Nanobody variants against vacuolar ATP synthase subunit E

Our way into this site is an arginine on a loop of the target, vacuolar ATP synthase subunit E. In the starting model, this one residue offered the nanobody a backbone hydrogen bond, a surface to lean against and a positive charge. The structures and binding effects described here were all computed, and none was measured.

Target sequence: MASRGLSEEEALTEMNKMVAFIKQEAQEKAREIKAKLVKQEQQAIDAQYEKKRKGAEVAQKIAQSNLTNKARLRLLSRREEHLQDLFSTARSAISSLSQDSDRYTKFLEDVILQGFLSILEPEVKVFSRPQDVNTAKVAASRAAEGYKSISGKSVSFTVEGTLSGDLAGGVKLISGSNRISLDNTLDERLRLLEDRMLPEIRKDLFGINENRKFYT

Starting nanobody: QVQLQESGGGLVQAGGSLRLSCTTSGFTYSYGNSSWFRQAPGEEREFVGAILARVDITLYADSVKGRFTISRDNAKNTFYLQMNSLKTEDTAVYYCAKAGNTIYIDREENYKYWGQGTQVTVSS

Residues are numbered sequentially along each chain, without an antibody numbering scheme. Our arginine was target R179. The binder's CDR3 loop ran alongside it and target I180 and S181, while CDR2 covered target F127, K172 and I174. Each variant was built from and compared with the best design so far, which we will call the template.

1. When N went to H at position 33, in CDR1, what we saw was far looser predicted binding. The asparagine had only grazed target K172 and S181, and the histidine variant could not be placed reliably on the target. Perhaps the ring needed more room than this spot allowed.

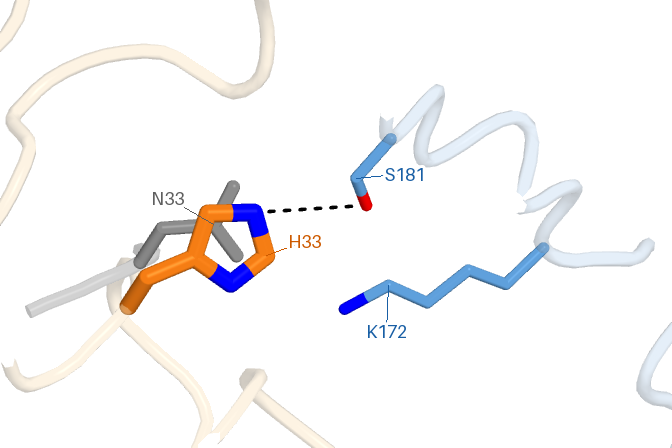
N to H at position 33 near target K172 and S181, with the old side chain gray, the new one orange and target residues blue. Here and below, any dashes link polar atoms that lie close in one sampled model; a bond that most other predictions lack is treated as absent in the text.

2. The variant with I to L at position 105, in CDR3, showed poorer predicted binding. The isoleucine had made a backbone hydrogen bond with target R179 and rested against R179, I180 and S181. Leucine gave no dependable model of the complex. Isoleucine branches closer to the backbone and favors extended conformations, which may have supported the pairing.

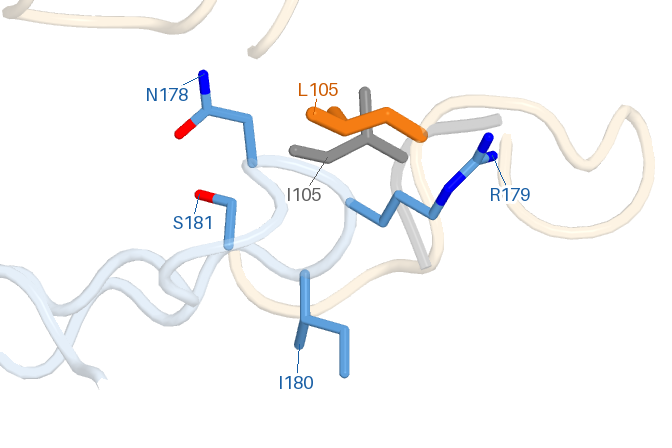
I to L at position 105, with target N178, R179, I180 and S181.

3. R to H at position 54, in CDR2, was predicted to leave the binder neither tighter nor looser than the template. A salt bridge to target D183 gave way to contact with target L163, the binder shifted, and its N33 gained a hydrogen bond to target S181. Either the bridge mattered little or the new contacts compensated. The edit was not kept.

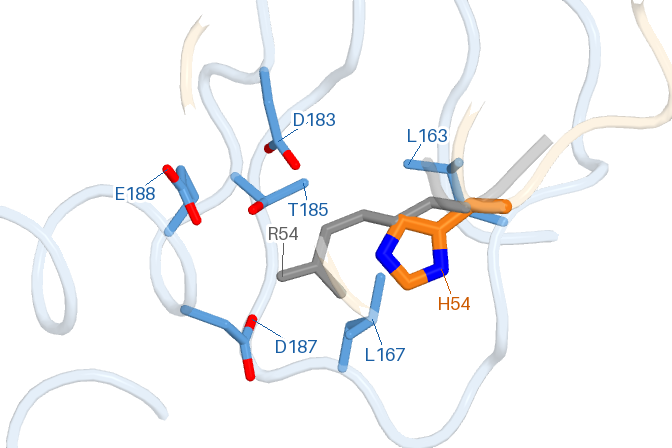
R to H at position 54, with target L163, L167, D183 and T185.

4. L to P at position 52, in CDR2, was a gain for modelled binding. Leucine had touched target I174, and proline reached S181 as well. As the binder shifted, its Y31 met target R191, its N33 hydrogen-bonded to target S181 and its V55 reached target I174, although its I105 left target I180. The compact, rigid proline may have seated the loops better. This became the template.

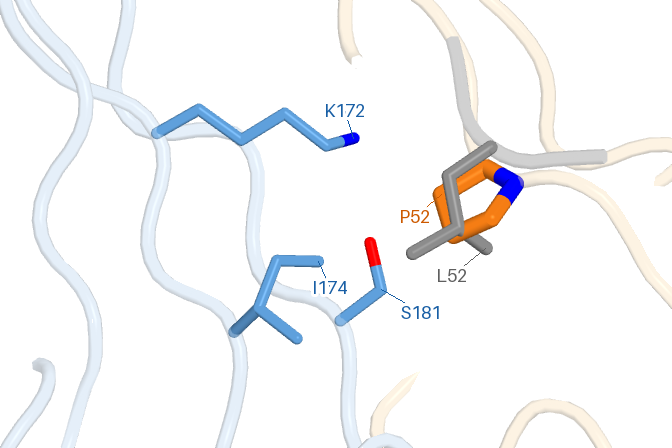
L to P at position 52, with target K172, I174 and S181.

5. The variant with V to M at position 55, in CDR2, behaved in the predictions as a badly compromised binder. Valine had nestled among target F127, K172 and I174, whereas methionine left the binder's placement uncertain. A long, flexible side chain plausibly fitted this patch less well than a short, branched one.

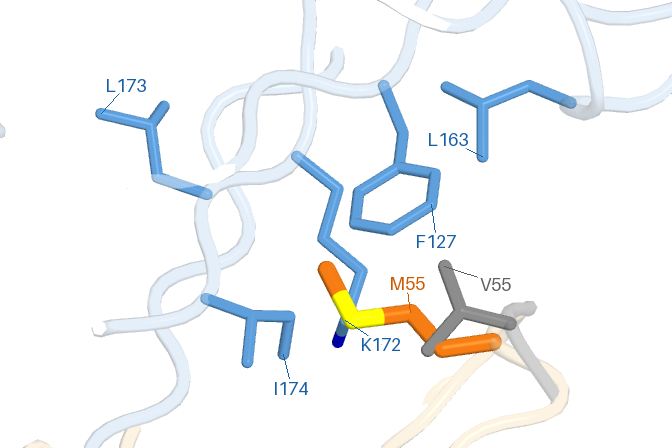
V to M at position 55, laid onto the earlier design's pose, with target F127, K172 and I174.

6. L to W at position 59, in CDR2, made the nanobody bind far worse in the calculation. Leucine had lain against target N178 and R179. No trustworthy arrangement emerged with tryptophan, so we can only suspect that its large rings crowded the target loop.

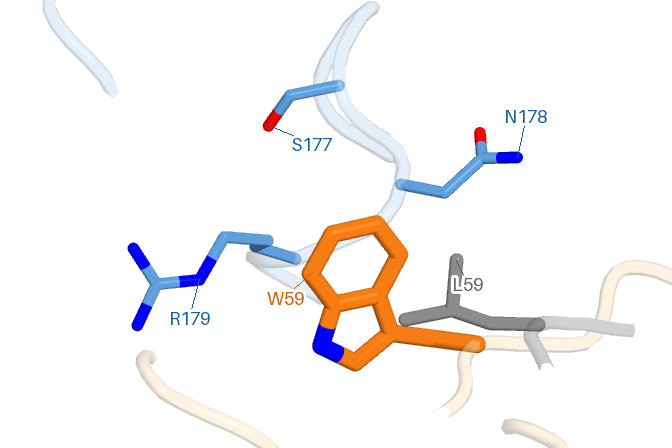
L to W at position 59, with target S177, N178 and R179.

7. When I went to H at position 103, in CDR3, we saw tighter predicted binding. Both residues paired backbone to backbone with target S181, but histidine gave up the isoleucine's contact with target I180. A more polar side chain may have suited the spot, though the contacts did not explain the gain. The template now carried P52 and H103.

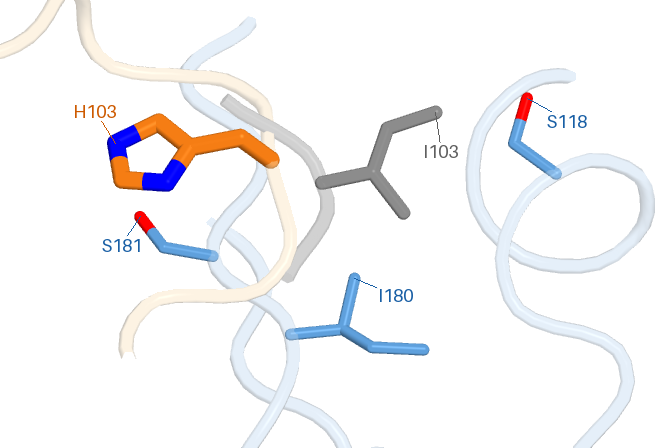
I to H at position 103, with target S118, I180 and S181.

8. The variant with T to I at position 28, in CDR1, and D to E at position 106, in CDR3, showed much poorer predicted binding. Threonine had lacked a steady partner, and isoleucine only brushed target R191. The longer glutamate kept the salt bridge to target R179, but binder Y104 lost its contact with that arginine. Binder I105 gained contact with target S181, and the like charge of binder R107 no longer sat near R179. These mixed changes did not account for so large a loss, and neither edit could be blamed alone.

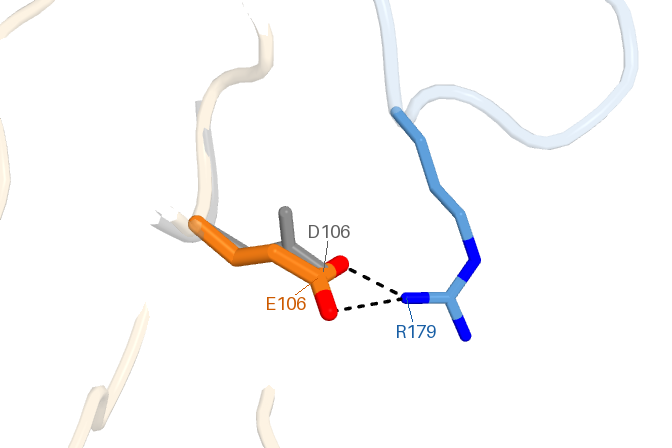
D to E at position 106, with target R179.

9. T to I at position 102, in CDR3, was expected to make a far looser binder than the template. Both side chains leaned on target L182, so the contacts offered no explanation. Chemically, the edit removed a hydroxyl and added nonpolar bulk, and either might have been costly.

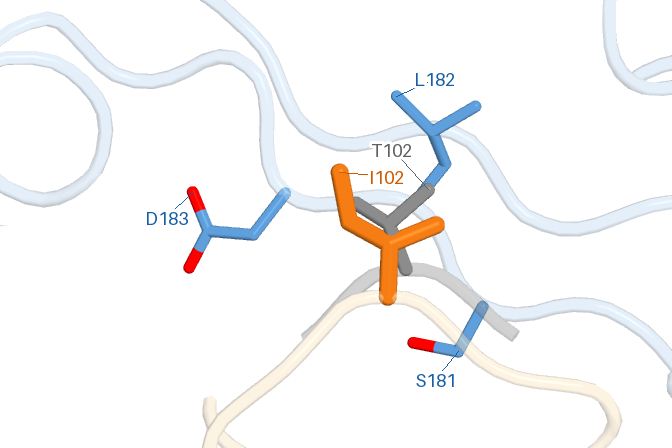
T to I at position 102, with target S181, L182 and D183.

10. A to S at position 53, in CDR2, was about neutral for computed binding. The backbone hydrogen bond to target K172 survived, and serine added its own bond to that lysine, while binder I57 lost touch with target I174. A new hydrogen bond often only repays the cost of displacing water, as it may have here. The template kept alanine.

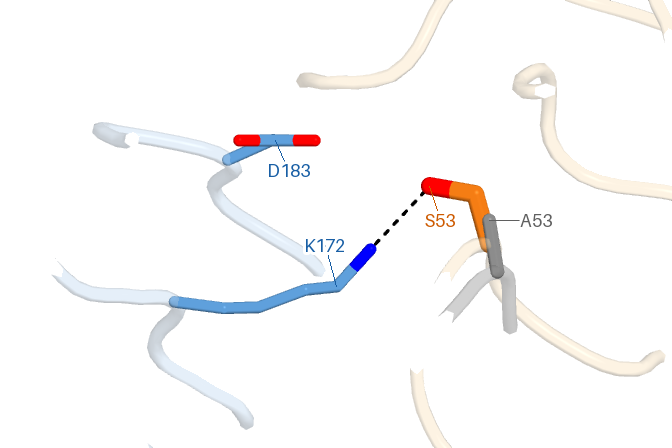
A to S at position 53, with target K172 and D183.

11. The variant with T to R at position 28 and P to Y at position 52 behaved as a compromised binder in the model. In CDR1, arginine formed a salt bridge to target E194, where threonine had held no lasting contact. In CDR2, tyrosine kept the proline's contacts with target I174 and S181, added K172 and N178, and hydrogen-bonded to the N178 backbone. However, binder V55 lost target I174, and binder N101 lost target D183. The added bulk may have disturbed its neighbors, but the two edits were not separated.

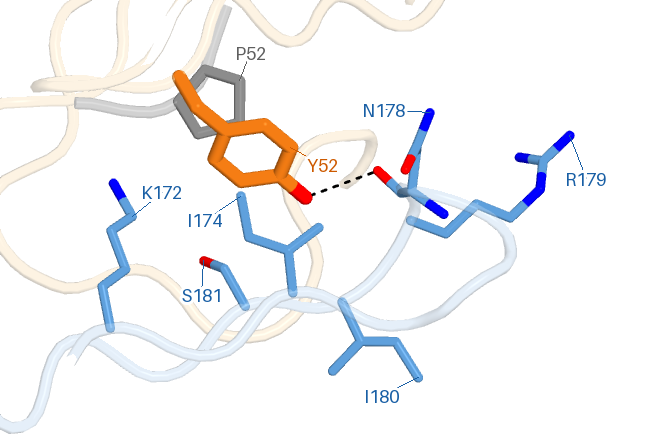
P to Y at position 52, with target K172, I174, N178 and S181.

12. N to R at position 101, in CDR3, made the nanobody bind worse by prediction. Asparagine had hydrogen-bonded to target E188, touched target D183 and made a backbone hydrogen bond to target S181. Arginine reached instead to target L192 and formed a salt bridge with target D195. Binder G100 gained a backbone hydrogen bond to target R191, while binder Y104 left target R179. The distant charge pair apparently did not repay the local contacts it replaced.

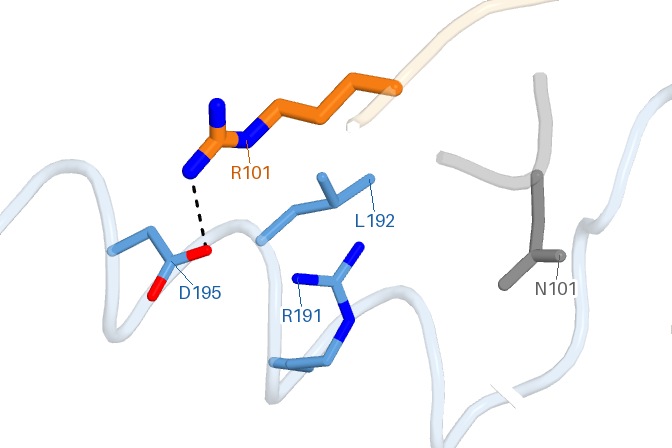
N to R at position 101, with the old binder laid onto the new pose beside target R191, L192 and D195.

13. N to D at position 33 together with R to L at position 54 was predicted to make a tighter binder than the template. Where the CDR1 asparagine had only skimmed target K172 and S181, aspartate formed a salt bridge with the lysine and a hydrogen bond with the serine. In CDR2, leucine surrendered the arginine's bridge to target D183 and its contact with L167, keeping only light touches on target L163, D183 and T185. Binder I105 also gained contact with target S181. A small acid facing a lysine was an appealing explanation, but the credit belonged to the pair, and both edits entered the template.

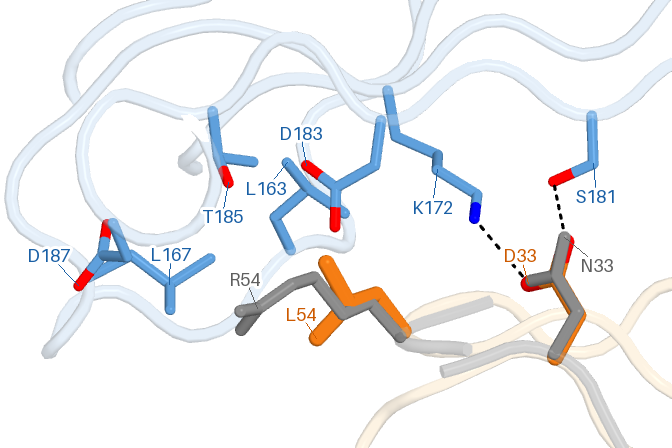
N to D at position 33 and R to L at position 54, with target L163, L167, K172, S181 and D183.

14. I to W at position 57, in CDR2, with G to H at position 100, in CDR3, was a large loss for predicted binding. Tryptophan stayed against target N178 but exchanged target F127 for K125. Glycine had scarcely met target E188, whereas histidine lay against target R191 and hydrogen-bonded to it. Binder L54 reached target K172, but binder P52 lost target S181 and binder L59 lost target N178. Either enlargement could have unsettled the fit.

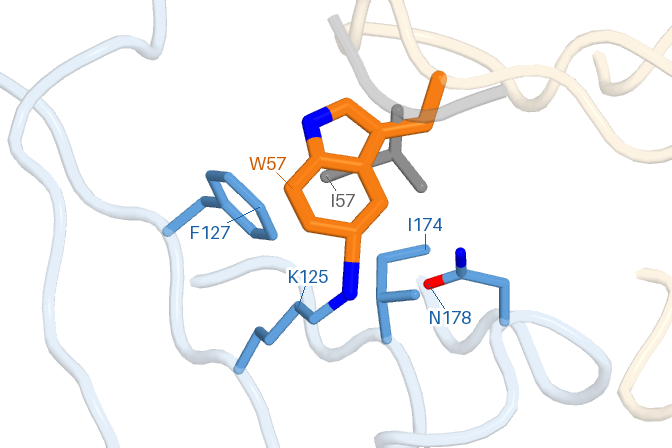
I to W at position 57, with target K125, F127, I174 and N178.

15. The variant with T to S at position 102, in CDR3, behaved in the model much like the template. Threonine's contact with target L182 softened to light touches on S181 and L182, and binder Y104 lost target R179. Set beside the isoleucine variant, this suggested that small size or a hydroxyl mattered more here than nonpolar contact. Threonine stayed.

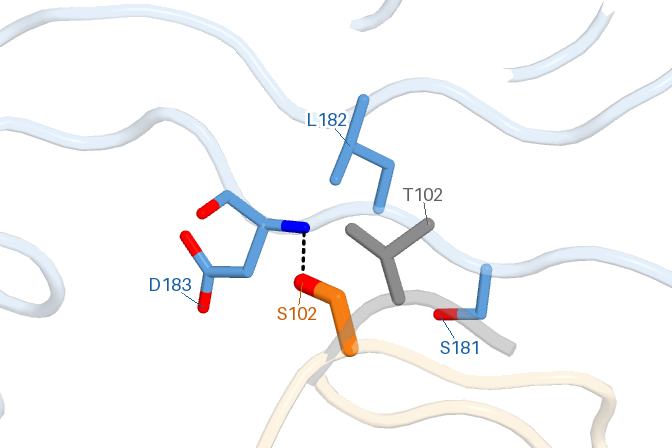
T to S at position 102, with target S181, L182 and D183.

The best design overall was variant 13, carrying N to D at position 33, L to P at position 52, R to L at position 54 and I to H at position 103. It was predicted to bind far better than the start, with a confidently modelled interface.

Final nanobody: QVQLQESGGGLVQAGGSLRLSCTTSGFTYSYGDSSWFRQAPGEEREFVGAIPALVDITLYADSVKGRFTISRDNAKNTFYLQMNSLKTEDTAVYYCAKAGNTHYIDREENYKYWGQGTQVTVSS

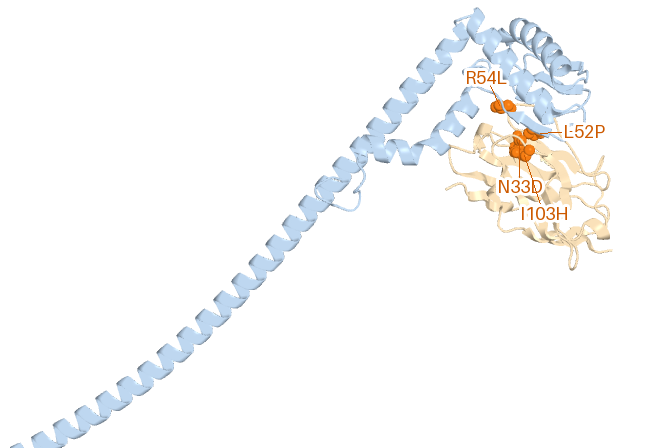
The whole final complex, with the target pale blue, the binder pale orange and the side chains that differ from the start as orange spheres.

So what did this target want? The predictions favored a CDR3 whose backbone paired with target S181 and R179 through binder H103 and I105, with binder Y104 and D106 also engaging that arginine. Nearby, they preferred asparagine to arginine at binder position 101, and threonine or serine at 102. In CDR2, they favored proline at 52 and modest aliphatic side chains at 55, 57 and 59, covering target F127, I174 and the loop around N178. The best design also faced target K172 with aspartate at 33, alongside leucine at 54, where a salt bridge appeared dispensable.

What the predictions mostly disfavored was added bulk: histidine at binder position 33, methionine at 55, tryptophan at 59 and isoleucine at 102. Even the change of branching to leucine at 105 was costly, and new salt bridges or hydrogen bonds were no guarantee of better predicted binding.